# Editing a minibinder against YbgF

The target is the bacterial Tol-pal system protein YbgF, possibly a single domain of it.

Target sequence: MMQKASYAEATAAFSDFLQRNPNDSLADNARYWLGESYYARSDYPRAAETFLDAYEKNKTGPKAPDTLLKLGMALGKLDKKKEACASFRELSRSFPNATAQIKDKAAQESQRIGCS

Starting binder sequence: MSAAERAESRRKARRLLESMMREEWERFGLTEAERERYVDENLDEFFEILPGTDPEPFRDLIAAIAQ

Predicted structure:
Amino acid sequence: MMQKASYAEATAAFSDFLQRNPNDSLADNARYWLGESYYARSDYPRAAETFLDAYEKNKTGPKAPDTLLKLGMALGKLDKKKEACASFRELSRSFPNATAQIKDKAAQESQRIGCS
Amino acid sequence: MSAAERAESRRKARRLLESMMREEWERFGLTEAERERYVDENLDEFFEILPGTDPEPFRDLIAAIAQ
């Protein structure tokens, strides 16, 4: 099983999709999955950059709550506590209708890193 | 592409998605039912992006998943 090689190929596929189709209806989802592929590879700097860019490009899309959760998680991996906590707070503030599962994950990560 | 070929590619995409998310699912303690729901909600969009409009970048990815 070639998990790390597969993640790198997934990164290239999502990146190529975005280069060819920057305004496609799936572009927001592709940005999210690009960030996830960097995260799966433990490339937390690129994951955080990608998730932030995804959120900035569409703050109201269906992936926006998931994107803020993952941005906070990636920033936590980078020991950027204040920024991670800000991302979780933005999720709570801007997406009160996010699924309970997403909200619970954000609360767990906030508590683990000591947000307040 | 035949229906059978697309179904095979979709099964491969499912395995990749599961592999990418497994560590997070374990971290947050998702049950099997919750993992299945995640896949049901995300697989179609994930799969639609992976095939793309240019098959050459995706060929090695599909082969790697088929292991």

All structures and binding outcomes here are computed predictions, and none has been measured.

## Step 1: E24V/R27L/L61I

How does the starting binder respond to E24V/R27L/L61I? The combination is predicted to be damaging, and no reliable pose emerges. In the starting design, helix 1 forms salt bridges from E24 to target K70 and K105 and from R27 to target E109, while L61 in helix 3 lies against target S6 and E9. Valine and leucine cannot form those bridges, a plausible cause, though the edits are not tested separately. The starting design remains the baseline.

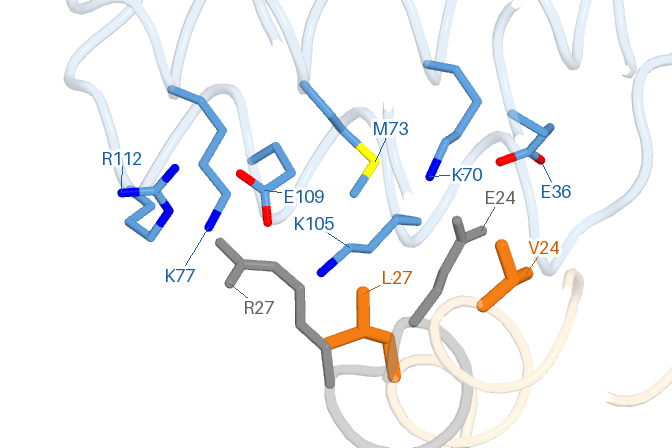
Binder edits E24V/R27L near target K70, K105 and E109, with old side chains gray, new ones orange and target residues blue. Dashes in these pictures mark polar contacts in a single prediction; a bond that most other predictions lack is treated as absent in the text.

## Step 2: L30Y

What does L30Y do in the loop after helix 1? It gives a better predicted binder. Leucine rests on target Q101 alone, whereas tyrosine also lies against target K105 and hydrogen bonds to it. A ring with a polar tip probably suits these long, polar side chains. Although binder F58 loses contact with target A13, L30Y joins the baseline.

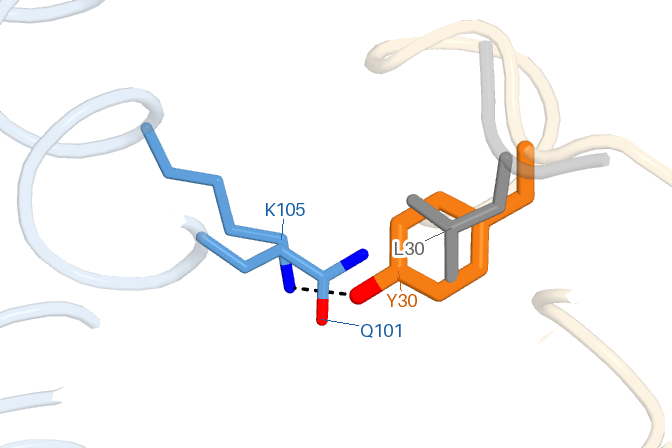
Binder edit L30Y beside target Q101 and K105.

## Step 3: E34V/L61Y/A64T

What follows from E34V/L61Y/A64T? The variant is far inferior by the score and cannot be placed with confidence. In the baseline, binder L61 contacts target A13, while binder E34 and A64 only graze target Q101 and E9, respectively. Tyrosine may be too bulky at position 61, but these sparse contacts do not identify the cause. The edits are dropped.

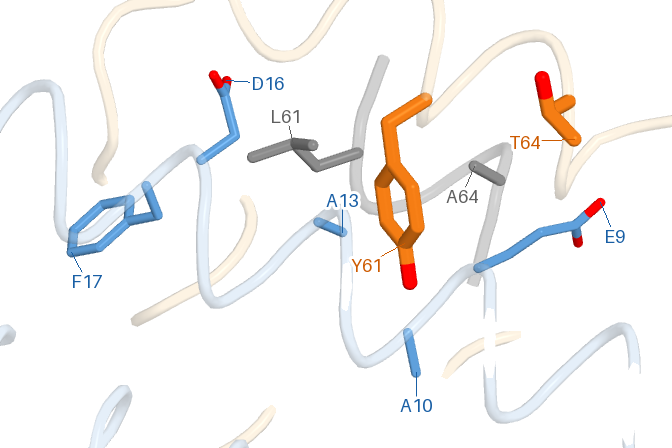
Binder edits L61Y/A64T, overlaid on the baseline pose, near target E9, A10 and A13.

## Step 4: L61V

How does L61V fare on its own? It is predicted to be tolerated, with little change either way. The shorter valine gives up the leucine's contact with target A13 and finds no stable replacement, which suggests that this contact contributes little here. The baseline keeps L61.

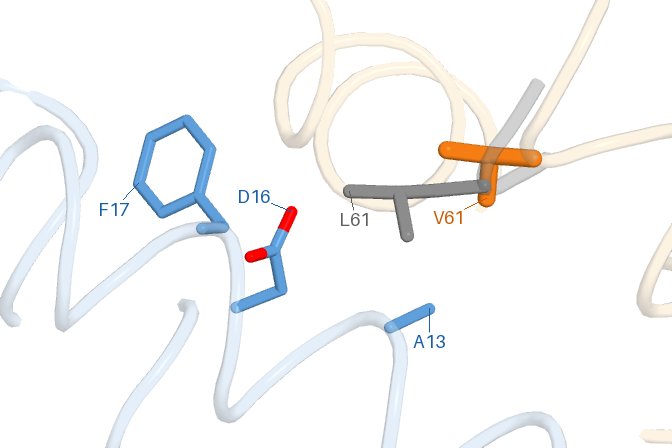
Binder edit L61V near target A13, D16 and F17.

## Step 5: Y30F/F58Y

What happens when Y30F/F58Y removes one aromatic hydroxyl and adds another? The pair is predicted to be very harmful, leaving the pose uncertain. Binder Y30 contacts target Q101 and K105, and phenylalanine lacks the hydroxyl that can hydrogen bond to the lysine. Binder F58 has no lasting target contact, so tyrosine there might instead disturb the binder's own packing. Either edit could be responsible, and neither is kept.

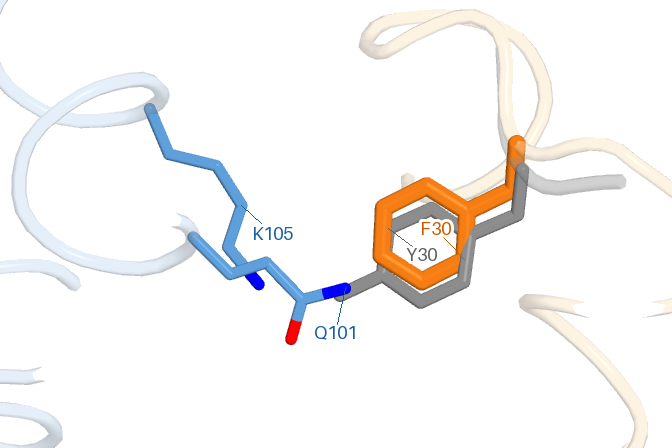
Binder edit Y30F beside target Q101 and K105.

## Step 6: E24I/E45M

What is the effect of replacing two glutamates through E24I/E45M? The result is a much poorer predicted binder with no dependable pose. Binder E24 pairs with target K70 and K105, while E45 in helix 2 lies against target N29 and pairs with target K63. Losing the charges that complement these lysines is a likely explanation, though each edit's share is unknown. The baseline stands.

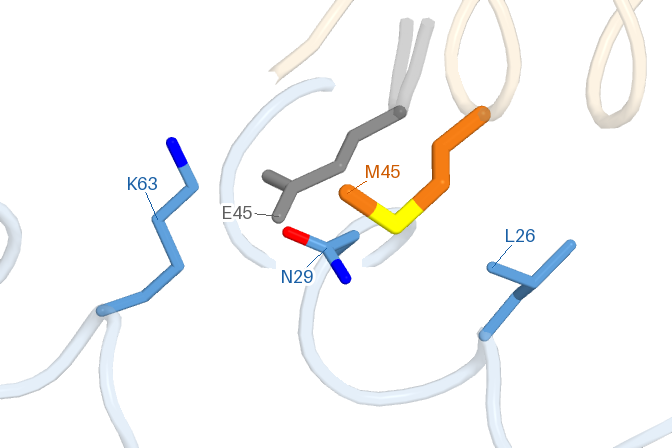
Binder edit E45M near target L26, N29 and K63.

## Step 7: R15K/D60R

How does the design fare with R15K/D60R? The pair is predicted to be strongly advantageous. In helix 3, D60 has no persistent target contact, but the longer, positive arginine lies against target E9 and forms a salt bridge with it. Binder L16, S19 and T53 also gain packing against target S6, Y7 and D16, respectively. Position 15 makes no stable contact with either side chain, so D60R is the likelier contributor, though it is not isolated. Both edits enter the baseline.

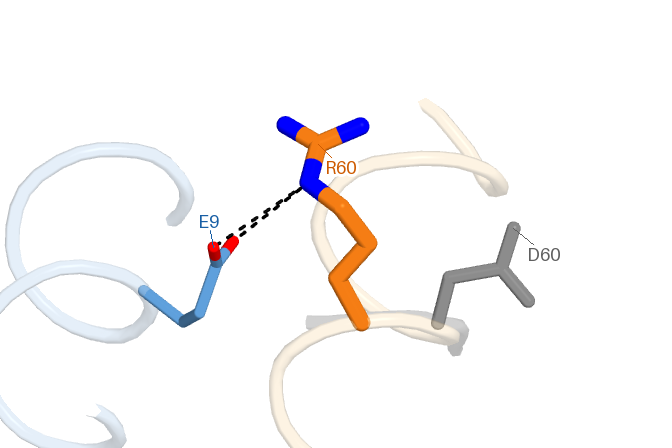
Binder edit D60R beside target E9, with the earlier binder overlaid on the new pose.

## Step 8: F28W/Y38D/F46Y

What comes of changing three aromatic residues with F28W/Y38D/F46Y? This is predicted to be severely damaging, and the model finds no convincing pose. In the baseline, binder F28 sits among target M73, K105, Q108 and E109. In helix 2, Y38 and F46 both meet target W33, and F46 also meets target F14. Aspartate removes a ring from this cluster, while the other edits add bulk or polarity where the fit may already be close. All three are discarded.

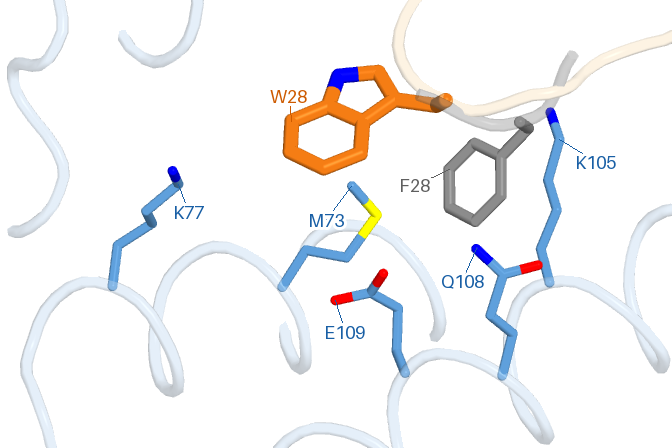
Binder edit F28W, overlaid on the baseline pose, among target M73, K105, Q108 and E109.

## Step 9: F28E/T53V

Where does F28E/T53V leave the design? The variant is inferior by the score. Binder E28 keeps contact with target M73, hydrogen bonds to target Y39 and pairs with target K77. However, it loses the ring's packing on target K105, Q108 and E109, and puts a negative charge near E109. In the loop before helix 3, V53 keeps target A13 but trades target D16 and F17 for F14. Binder L16 also leaves target S6 and Y7. The new polar contacts apparently do not repay the lost packing, and the baseline is unchanged.

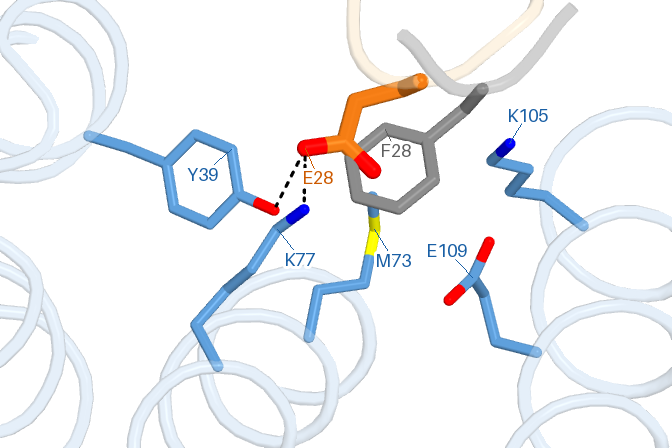
Binder edit F28E near target Y39, M73, K77 and E109, with the earlier binder overlaid on the new pose.

## Step 10: M21W/E24Y/R27Q

How does helix 1 take M21W/E24Y/R27Q? The set is predicted to be highly harmful, with no trustworthy placement on the target. In the baseline, binder M21 rests on target E36, binder E24 pairs with target K70 and K105, and binder R27 pairs with target E109 while lying against R112. The edits remove these salt bridges and introduce large rings, so lost attraction and crowding are both possible causes. None carries forward.

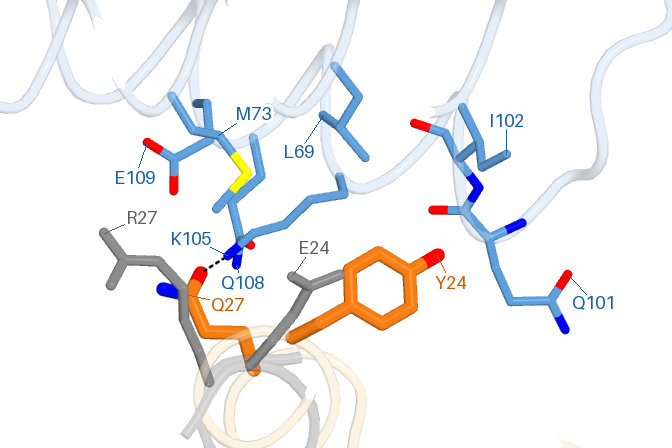
Binder edits E24Y/R27Q near target M73, K105 and E109.

## Step 11: A3G/E24D/P57I

What does A3G/E24D/P57I produce? The variant is far superior by the score. In helix 3, P57 touches only target A13, whereas isoleucine spreads across target A12, A13 and D16. Nearby, binder T53 gains hydrogen bonds to target D16 and the backbone of A13, while leaving F17. Binder D24 keeps the salt bridge to target K70 but loses the one to K105, and binder Y30 stops packing on target Q101. Position 3 has no regular target contact before or after.

The fuller fit around positions 53 and 57 seems the best explanation, although no edit is tested alone. All three pass into the baseline.

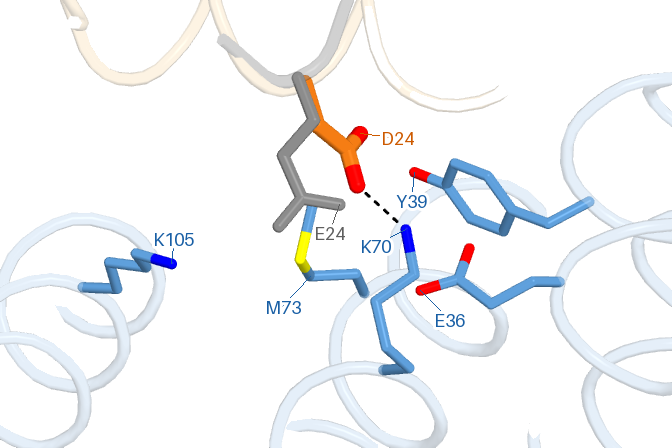
Binder edit E24D near target E36, K70 and K105.

## Step 12: S19D/W25F

What difference does S19D/W25F make in helix 1? The pair is predicted to be harmless, with no clear benefit. Binder D19 loses the serine's side-chain hydrogen bond to target Y7 but preserves the packing and backbone hydrogen bond, which may be enough. Neither ring at position 25 engages the target consistently, and binder Y30 gains a hydrogen bond to target Q101. The baseline stays as it is.

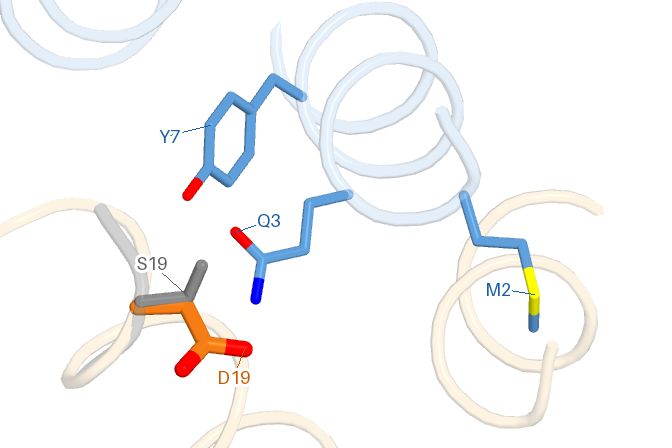
Binder edit S19D near target M2, Q3 and Y7.

## Step 13: L17A/I65V

What results from shortening two side chains with L17A/I65V? The design becomes a far poorer predicted binder. In helix 1, L17 lies against target W33, a contact that alanine loses, although binder M21 now touches that ring. Near the binder's C terminus, I65 only brushes target M2 and S6, while valine settles against M2. Lost hydrophobic cover on W33 is the more likely cause, but the pair cannot prove it. Both edits are set aside.

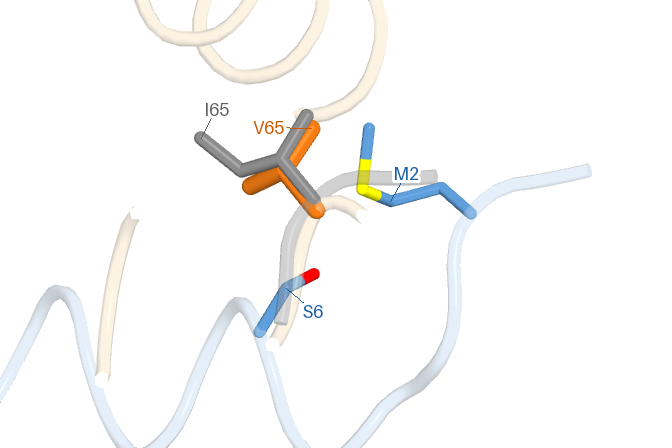
Binder edit I65V near target M2 and S6.

## Step 14: L61V

What does L61V do in the current baseline? This time it is predicted to be damaging. Binder L61 now lies across target S6, E9 and A10, and valine keeps only E9. In step 4, the leucine contacts just target A13, so the same shortening probably costs more here because it removes more packing. An edit's effect can depend on the design around it, and L61 stays.

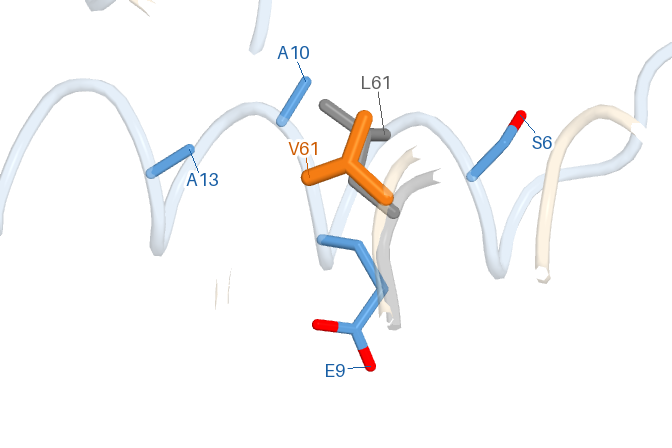
Binder edit L61V near target S6, E9, A10 and A13.

## Step 15: R22S/E48A/T53V

How does R22S/E48A/T53V compare with the baseline? It is about level by the score. Binder position 22 has no sustained target contact in either form, and A48 in helix 2 only skims target L26, where the glutamate packs. Binder V53 loses the threonine's hydrogen bonds to target A13 and D16, but still lies against both and adds F17. That nonpolar contact may offset the lost bonds. The edits are not adopted.

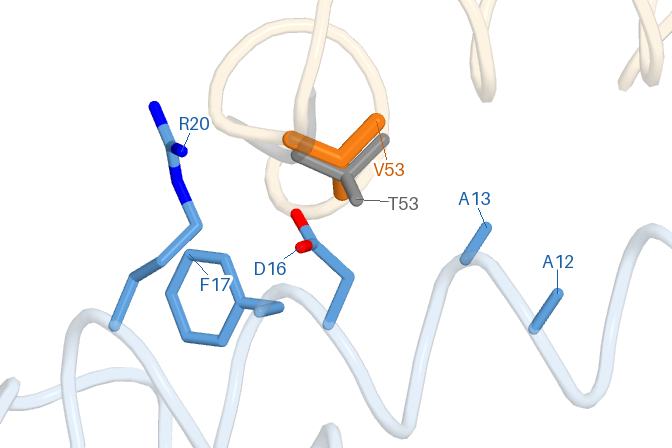
Binder edit T53V beside target A13, D16 and F17.

## Step 16: L16Y

What happens with L16Y in helix 1? The edit is predicted to be harmful. Leucine rests on target S6 and Y7. Tyrosine keeps Y7, trades S6 for E9 and A10, and hydrogen bonds to E9 and the A10 backbone. Meanwhile, binder T53 loses its hydrogen bonds and its packing on target D16, though it gains F17, and binder A64 gains target E9. The larger ring may improve its local contacts at the expense of the wider fit. L16 remains in the baseline.

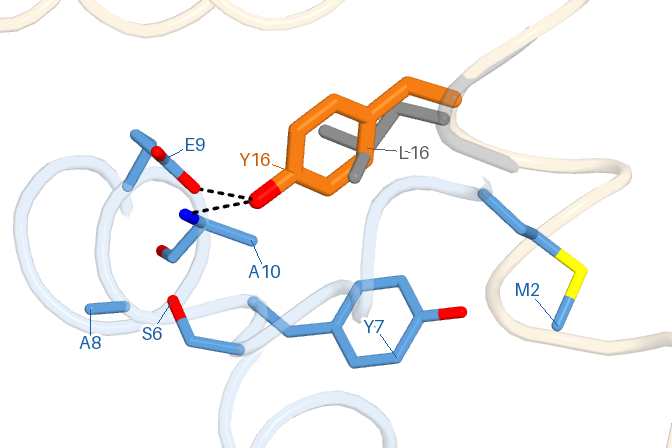
Binder edit L16Y near target S6, Y7, E9 and A10.

## Step 17: Y38R/G52R

What is the effect of placing two arginines in helix 2 with Y38R/G52R? The pair is predicted to be very damaging, and the pose shifts. Binder R38 gives up the tyrosine's packing on target W33 for a salt bridge to target D66, close to the like-charged target K105. Binder G52 lightly touches target F17, R20 and N21, whereas arginine holds no contact. Binder L50 and T53 gain packing, but binder L16, M21 and E48 lose target S6, E36 and L26, respectively. Removing the ring from W33 plausibly contributes, although G52R may also matter. Neither edit is retained.

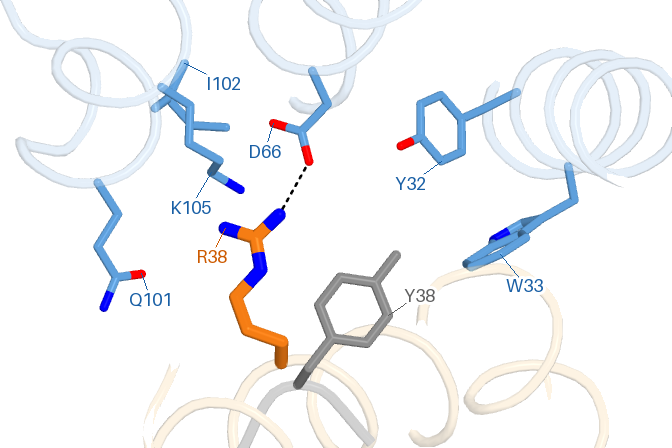
Binder edit Y38R near target W33, D66 and K105.

## The resulting design

The best design overall comes from step 11 and carries A3G/R15K/E24D/L30Y/P57I/D60R. It is a far better predicted binder than the start, with a confidently modelled interface.

Final binder sequence: MSGAERAESRRKARKLLESMMREDWERFGYTEAERERYVDENLDEFFEILPGTDPEIFRRLIAAIAQ

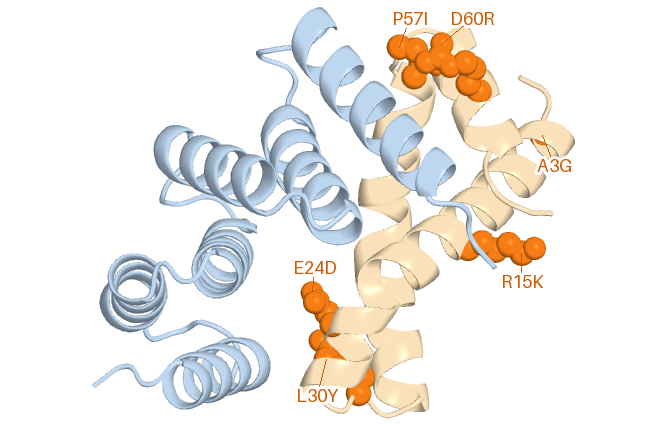
The final complex, with the target pale blue, the binder pale orange and side chains that differ from the start as orange spheres.

## What YbgF wants from a binder

The predictions favor hydrophobic and aromatic cover over target W33 and F14, supplied by binder L17, Y38, N42, F46, I49 and L50 together. Binder L16, S19 and M20 hold the area around target Y7, and binder F28 covers target M73 and its neighbors. Tyrosine at position 30 improves on leucine even as a lone edit, probably by reaching target K105.

Around this core, the favored designs match charges: an acid at binder position 24 for target K70, E45 for target K63, R27 for target E109 and R60 for target E9. Along helix 3, they use aliphatic side chains with enough reach, I57 over target A12, A13 and D16, and L61 over target S6, E9 and A10. Binder positions 19, 22, 25, 48 and 53 appear more forgiving.

In the final setting, the predictions argue against tyrosine at position 16 and valine at 61. They also disfavor removing the acid at 24, shrinking L17 or replacing F28 or Y38 with charged residues, though that evidence comes from combined edits. A new hydrogen bond or salt bridge is not expected to help reliably when it displaces established packing.